Designing a minibinder against a cyanobacterial GST C-terminal domain-containing protein

The target is a GST C-terminal domain-containing protein from Cyanophyceae.

Target sequence: MRNTHGCEPSNWQIIDSYLYAPAILTIVIQRFIVPSQGGKTDEDKVKNAVAPAKTAVEAIEALAVASPYLLGSQVTLADFFLIPIFIYLLQAPEFEEIVAQTPKLRAWWDKANQLASVKKVCA

Starting binder sequence: PSELVRKMVEKIDGYIEDGEAALALDPDSRALRRALRRLRRAKRRAERYADIPDDEFTEEVEERLLEIVIEMMDAALAIYVAKLRIKRRQ

Co-folded model of the target and the binder:
């Protein structure tokens, strides 16, 4: 039984449903967590995750405003979920390819990484 | 603002549920117990903001909520990693 009242994907649902798995559960885990536990990065898994991650960020890009928050002048769940993903993902070499076609997200991140809580984590 | 916090708490509850299910499969996992403690703490911290008036939803409150989200996602990742280790033991 499906209940579909107001079921258009929102920006945070795109992040949670489509970006998190390829970006965090594949790329970040394979690049950083697996080696930290003595394992070897599975390069094929990482390569296969780039396209879905890129598709997800481009969908987010289409909805982005970046003025200064992702969707406008006020912070939303979309900012709250995308910021931590960017904190992790930017450390991977795949990040630049994934965000290559997303200039609004780049502008958004240039401002978001100046938040005190983000600086604290990145320090 | 109260809708934002409510959805954060819903997400934390989902991660707690996932972690408790994983702990049932590996009751001695210190990683899962620690991740669950972190999530329960994050939930309590977020709940402090659930009824805050709009005019008290300041940039400082936004920063505190962002810290909570970062912690929540780190704990969720720890649960996922612990779940992968349970599968690999088989």
């Amino acid at each position: 039984m499906r209940n579909t009242h107001g079921c258009e994907p929102s920006n945070w649902q795109i992040i949670d449903s489509y970006l998190y798995a390829p970006a965090i559960l594949t790329i970040v885990i394979q690049r950083f967590i697996v080696p930290s536990q003595g394992g070897k990065t599975d390069e094929d898994k990482v390569k296969n995750a780039v396209a879905p991650a890129k598709t997800a960020v481009e969908a987010i890009e289409a909805l982005a405003v970046a003025s200064p928050y992702l969707l406008g002048s006020q912070v939303t769940l979309a900012d709250f979920f995308l910021i931590p993903i960017f904190i992790y993902l930017l450390q991977a070499p795949e990040f630049e390819e994934i965000v290559a076609q997303t200039p609004k997200l780049r502008a958004w991140w240039d401002k978001a990484n100046q938040l005190a809580s983000v600086k604290k984590v990145c320090a | 603002p109260s809708e934002l916090v409510r959805k954060m708490v819903e997400k934390i509850d989902g991660y707690i549920e996932d972690g408790e299910a994983a702990l049932a499969l590996d009751p001695d996992s210190r990683a899962l117990r620690r991740a669950l403690r972190r999530l329960r703490r994050a939930k309590r911290r977020a709940e402090r903001y659930a009824d805050i008036p709009d005019d008290e939803f300041t940039e400082e409150v936004e920063e505190r909520l962002l810290e909570i989200v970062i912690e929540m996602m780190d704990a969720a990742l720890a649960i996922y990693v612990a779940k992968l280790r349970i599968k690999r033991r088989q």

All structures and binding outcomes here are computed by a model, and none has been measured in an experiment.

1. The binder's Met8 (helix 1) and Leu65 (helix 3) both rest against target Phe80, while Ile70 (helix 3) meets target Pro84, Ile87 and Val121. What does M8G/L65A/I70V do? Prediction: The candidate is far less likely to bind, by the model, which cannot place it reliably. Each substitution shrinks a nonpolar side chain, so lost hydrophobic packing is a likely cause, and glycine may also loosen helix 1. The starting design remains the parent sequence.

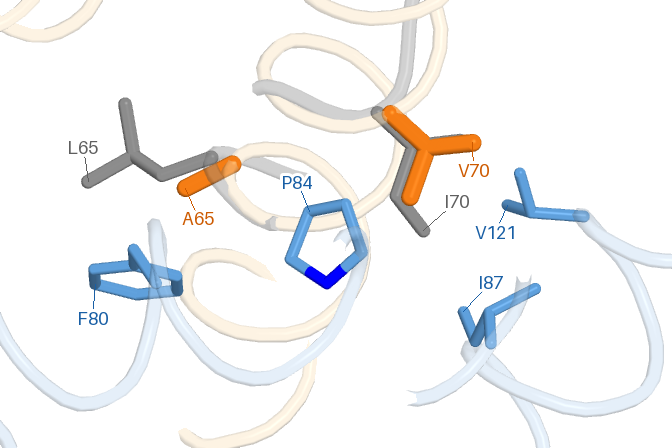
I70V/L65A beside target Phe80, Pro84, Ile87 and Val121, with old side chains in gray, new ones in orange and target residues in blue. Only one of the repeated predictions is pictured each time, with dashes for its possible hydrogen bonds; a bond that most other predictions lack is treated as absent in the text.

2. Along binder helix 3, Leu65 touches target Phe80, Leu66 touches Ile83 and Ser117, and Tyr80 touches Leu25 and Ile29. How does L65Y/L66M/Y80F fare? Prediction: It is predicted to bind worse and is dropped. The new side chains keep those partners, and Met66 adds target Phe80 and Pro84, but binder Met8, Met73 and Leu77 lose target Phe80, Phe81 and Ile24, respectively. Extra bulk around target Phe80 may push other parts of the binder away.

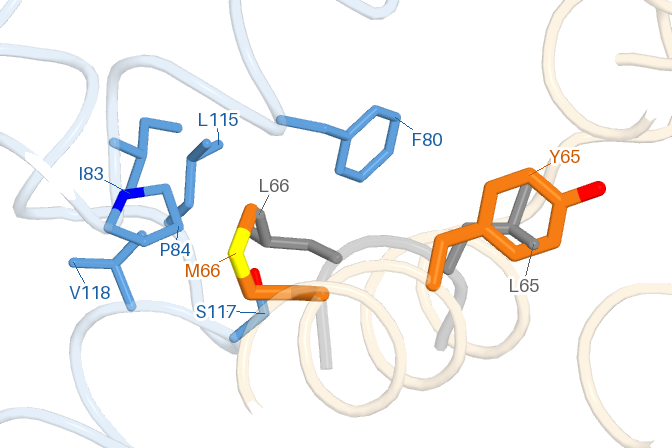
L66M/L65Y near target Phe80, Ile83, Pro84 and Ser117.

3. In the same helix, Val69 contacts target Phe80, Met73 lies against target Tyr20, Phe81, Pro84 and Ile85, and Arg85 hydrogen-bonds to target Gln37. What follows from V69K/M73L/R85T? Prediction: The calculation strongly disfavors it and finds no dependable binding arrangement. Burying a charged lysine beside an aromatic ring is a plausible cause, though the other substitutions may contribute.

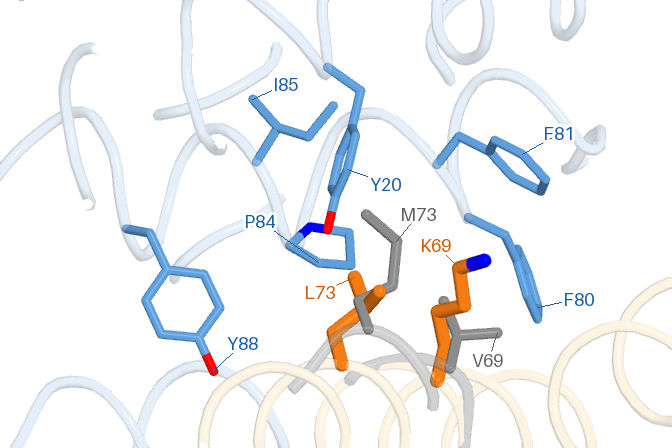
M73L/V69K with target Tyr20, Phe80, Phe81 and Pro84.

4. Binder Lys7, in helix 1, leans on target Leu77. In helix 3, Glu67 touches target Ser117 and forms a salt bridge with Lys120, while Val69 meets target Phe80. What is the effect of K7L/E67Q/V69H? Prediction: It is predicted to diminish binding sharply, leaving no trustworthy complex. As in candidate 3, a larger, more polar residue replaces Val69, which suggests a tight hydrophobic site without proving it.

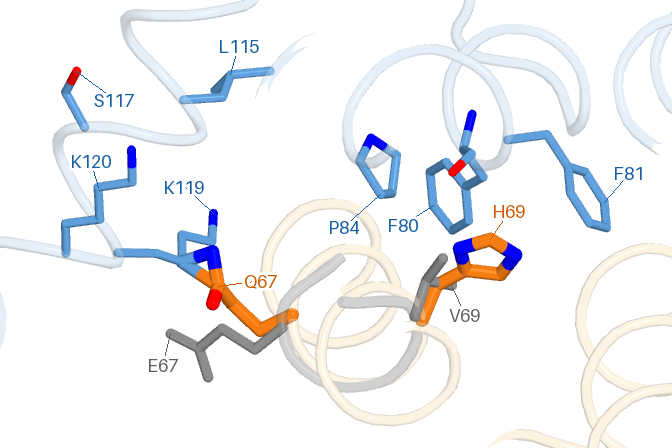
V69H/E67Q near target Phe80, Phe81, Ser117 and Lys120.

5. In binder helix 1, Leu4 contacts target Thr76, Leu77 and Phe80, and Glu17 has no lasting partner. Glu63, in helix 3, touches target Leu115 and Ala116 and hydrogen-bonds to Ala116 and Ser117. How does L4M/E17A/E63D compare? Prediction: It is predicted to bind better and becomes the parent sequence. Met4 keeps the leucine's partners, Asp63 touches and hydrogen-bonds to target Ser117, and binder Met8 gains target Leu77, although the bond to target Gln37 disappears. The shorter aspartate may suit Ser117 at the start of a target helix, and alanine may steady binder helix 1, but the credit cannot be divided.

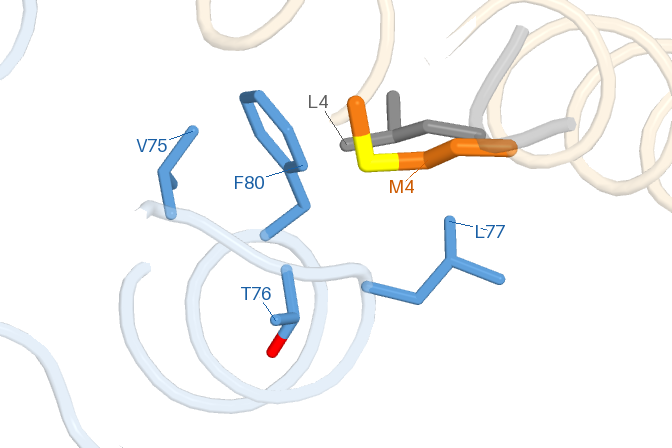
L4M beside target Val75, Thr76, Leu77 and Phe80.

6. Binder Met4 now meets target Thr76, Leu77 and Phe80, and Met73 meets target Phe81 and Pro84. Lys11, in helix 1, forms a salt bridge with target Asp16 and touches Phe81. What does M4L/K11M/M73F change? Prediction: Computed binding is about the same, and the parent sequence stays. Leu4 keeps the same partners, Met11 retains only target Phe81, and Phe73 reaches target Tyr20, Ile24, Pro84, Ile85 and Tyr88. Binder Asp63 gains target Ala116, while binder Met8, Ile70 and Met72 lose some packing. Gains and losses may cancel, and the salt bridge seems dispensable in this combination.

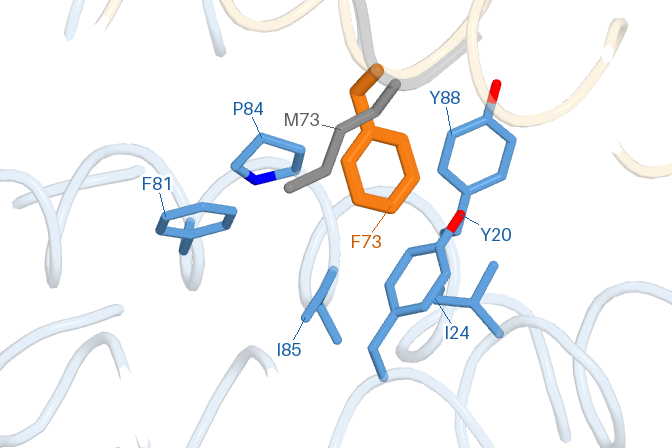
M73F among target Tyr20, Ile24, Phe81, Pro84, Ile85 and Tyr88.

7. Glu62, early in binder helix 3, lies against Val75 in a target loop. What happens with E62Q alone? Prediction: The calculation is essentially indifferent, and the substitution is not kept. Glutamine has a similar shape and still touches Val75, so the negative charge appears to matter little.

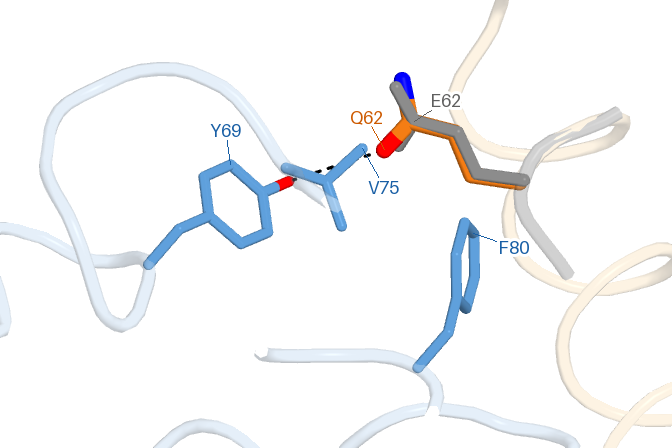
E62Q with target Tyr69, Val75 and Phe80.

8. Further along binder helix 3, Asp74 hydrogen-bonds to target Tyr88, Ala76 grazes target Tyr20, and Leu77 contacts target Ile24 and Ile29. How does the model judge D74I/A76M/L77Y? Prediction: The candidate is predicted to bind much worse, with no reliable placement. Isoleucine cannot accept a side-chain hydrogen bond from Tyr88, and the methionine and tyrosine may crowd the facing target helix. Either could account for the result.

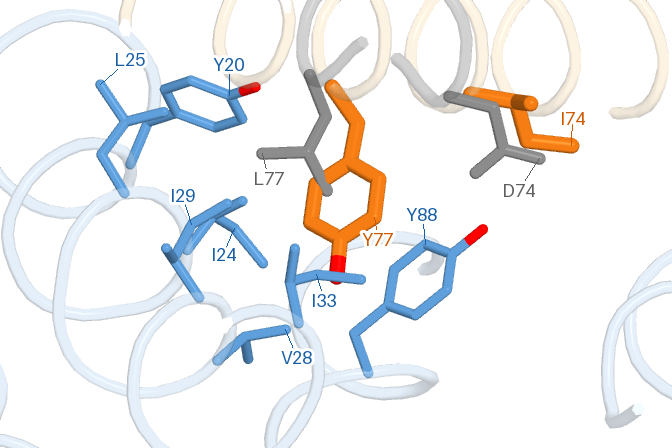
L77Y/D74I near target Tyr20, Ile24, Ile29 and Tyr88.

9. Binder Lys11 pairs with target Asp16 and touches Phe81, Glu59 in helix 3 has no regular contact, and Glu62 meets target Val75. What comes of K11R/E59K/E62L? Prediction: It is heavily disfavored by the calculation. Arg11 keeps the salt bridge but leaves Phe81, Lys59 brushes target Leu115, and Leu62 contacts target Tyr69, Val75 and Phe80. Binder Asp63 loses its hydrogen bond to target Ser117, so the added packing may come at the price of shifting this end of helix 3.

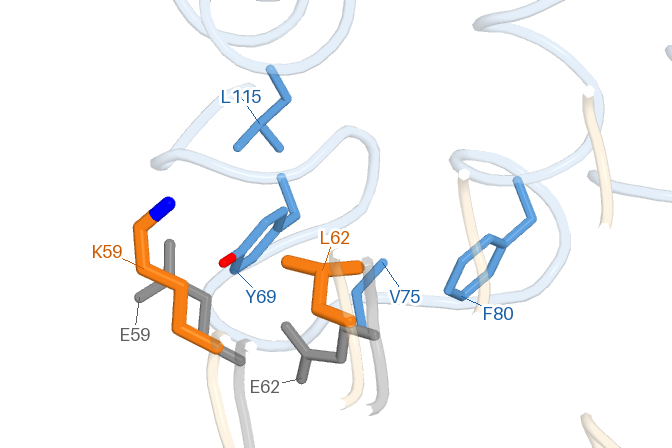
E62L/E59K beside target Tyr69, Val75, Phe80 and Leu115.

10. Glu10 and Leu25, in binder helix 1, make no persistent contact, whereas Glu67 forms the salt bridge with target Lys120. What does E10D/L25Q/E67S do? Prediction: It is predicted to boost binding and is carried forward as the parent sequence. Asp10 and Gln25 still lack steady partners, and Ser67 gives up the salt bridge and only skims target Ser117. The contacts do not explain the gain, which might arise within the binder's own fold.

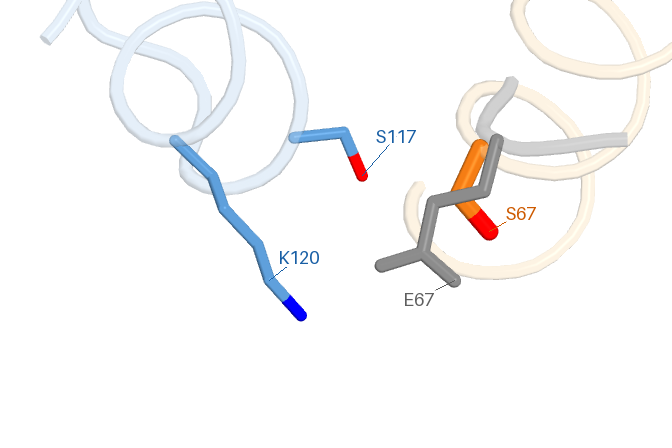
E67S with target Ser117 and Lys120.

11. Binder Met8 sits against target Leu77 and Phe80. How does M8I fare? Prediction: This candidate is more likely to bind, by the model, and becomes the parent sequence. Ile8 keeps both partners, although binder Lys11 loses target Phe81. The gain belongs to this single substitution, perhaps because a branched, less flexible side chain fills the hydrophobic site with less loss of freedom.

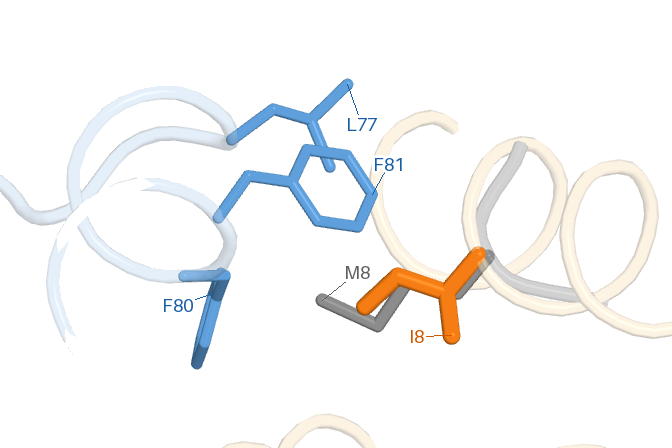
M8I beside target Leu77, Phe80 and Phe81.

12. In this parent sequence, Met73 contacts target Tyr20, Phe81 and Pro84. What is the effect of M73Y? Prediction: Modelled binding hardly changes, so methionine stays. Tyr73 has the same partners, and binder Lys11 regains target Phe81. The site seems to have room for an aromatic ring without rewarding it, in line with candidate 6.

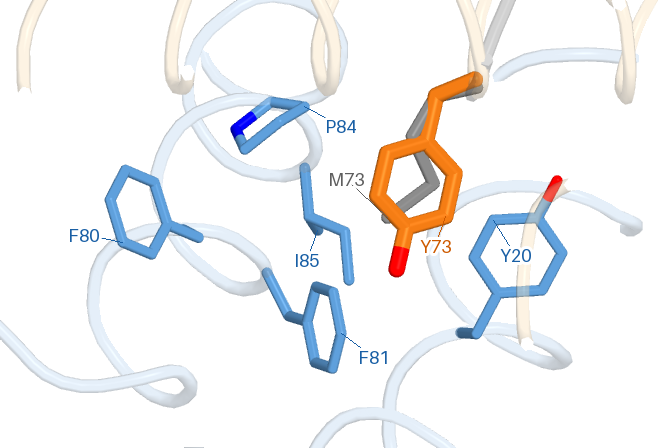
M73Y among target Tyr20, Phe81 and Pro84.

13. Binder Lys7 touches target Leu77, Met73 touches target Tyr20, Phe81 and Pro84, and Ala78 in helix 3 has no stable contact. What about K7R/M73Y/A78D? Prediction: It is predicted to bind about as well as the parent sequence, which is retained. Arg7 and Tyr73 keep the earlier contacts, Asp78 finds no partner, and binder Lys11 again reaches target Phe81. Arginine's long stem can probably stand in for lysine's, and the new aspartate appears to lie outside the interface.

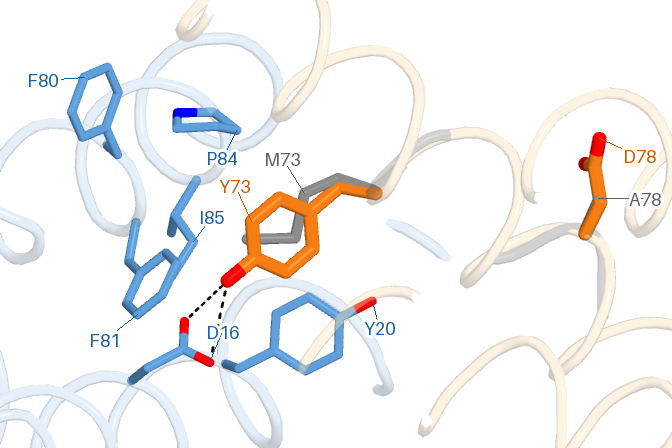
M73Y/A78D with target Asp16, Tyr20, Phe81 and Pro84.

14. Binder Lys11 forms its salt bridge with target Asp16, Leu65 rests on target Phe80, and Asp74 hydrogen-bonds to target Tyr88. What follows from K11A/L65R/D74I? Prediction: Expected binding is greatly diminished, and the model settles on no convincing complex. Since candidate 6 tolerates losing the salt bridge, the likelier causes are the charge placed beside Phe80 and the removal of Asp74, a change shared with candidate 8.

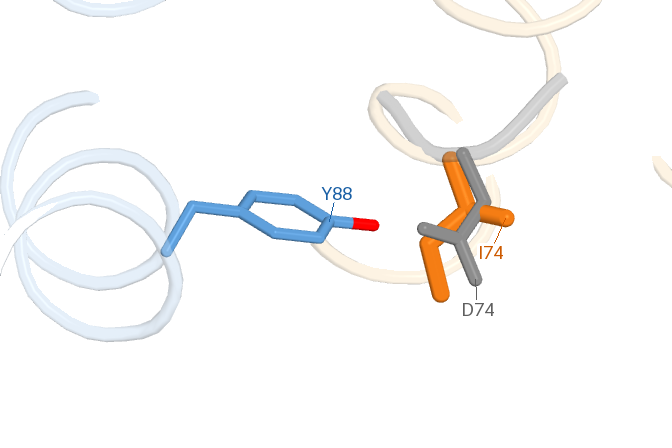
D74I next to target Tyr88.

15. Phe57, in the binder loop before helix 3, contacts target Val75. Binder Ile70 meets target Pro84, Ile87 and Val121, and Met73 meets target Tyr20, Phe81 and Pro84. How does F57E/I70V/M73L compare? Prediction: The candidate is predicted to bind far worse. Glu57 scarcely reaches Val75, and Val70 and Leu73 retain only Pro84. Binder Lys7 picks up target Trp12, but binder Met4 and Leu66 lose target Val75 and Leu115, respectively, and Glu62 loses a hydrogen bond to target Tyr69. Shorter or charged side chains probably leave the hydrophobic surface poorly covered.

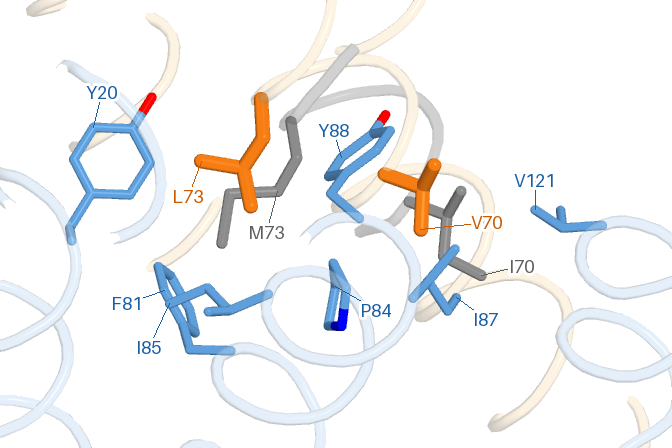
I70V/M73L near target Tyr20, Phe81, Pro84, Ile87 and Val121.

16. Arg88, near the end of binder helix 3, makes only glancing contact with target Gln37. What does R88A do? Prediction: Computed binding stays roughly level, and the parent sequence stands. Ala88 has no steady contact, suggesting that the arginine contributes little at this edge.

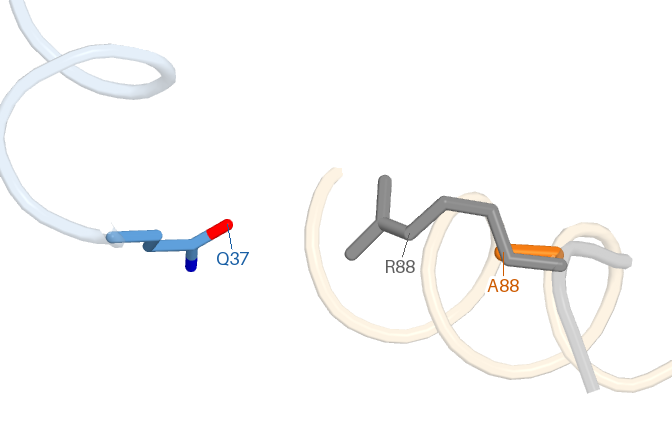
R88A with target Gln37.

17. Binder Phe57 lies against target Val75, Tyr80 covers target Leu25 and Ile29, and Arg88 grazes target Gln37. What results from F57Y/Y80M/R88T? Prediction: The calculation strongly disfavors it. Tyr57 leaves Val75 and just brushes target Phe80, Met80 keeps only Leu25, and Thr88 has no lasting partner. Binder Met4, Glu62 and Ile70 also lose target Val75, Tyr69 and Pro84, respectively. Because R88A is neutral, the added hydroxyl at binder position 57 or the missing ring at 80 is the more probable cause.

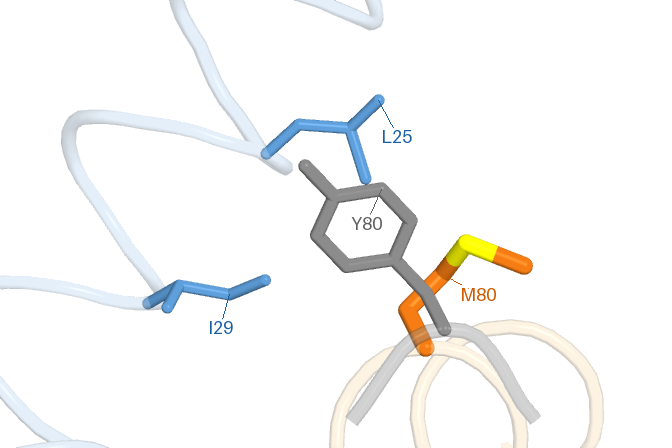
Y80M beside target Leu25 and Ile29.

The best design overall is candidate 11, which carries L4M/M8I/E10D/E17A/L25Q/E63D/E67S. It is predicted to bind far better than the starting design, and its interface is modelled with confidence.

Final binder sequence: PSEMVRKIVDKIDGYIADGEAALAQDPDSRALRRALRRLRRAKRRAERYADIPDDEFTEEVEDRLLSIVIEMMDAALAIYVAKLRIKRRQ

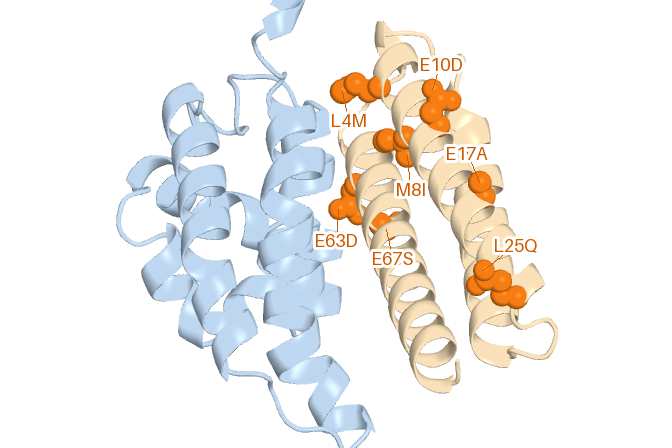
The whole final complex, with the target in pale blue, the binder in pale orange and side chains that differ from the start as orange spheres.

The predictions favor a binder that closely covers the hydrophobic surface around target Leu77, Phe80, Phe81 and Pro84. Binder helix 1 supplies Met4 and Ile8, with isoleucine the only gain traced to a single substitution. Helix 3 supplies the aliphatic Leu65, Leu66, Val69 and Ile70, along with methionine or an aromatic residue at 73. Toward the ends of the interface, the favored design keeps Phe57 against target Val75, and binder Leu77, Tyr80 and Val81 along the target helix bearing Leu25, Ile29 and Ile33.

Among polar contacts, the predictions favor keeping hydrogen bonds from binder Asp63 to target Ser117 and from binder Asp74 to target Tyr88. Binder position 62 accepts glutamate or glutamine, and the salt bridges to target Asp16 and Lys120 appear less important.

The changes to avoid, all inferred from combined substitutions, are charged or bulky polar residues at binder positions 65 and 69, smaller side chains at 65 and 70, glycine at 8, leucine at 73, isoleucine at 74, and the tested replacements of Phe57 and Tyr80.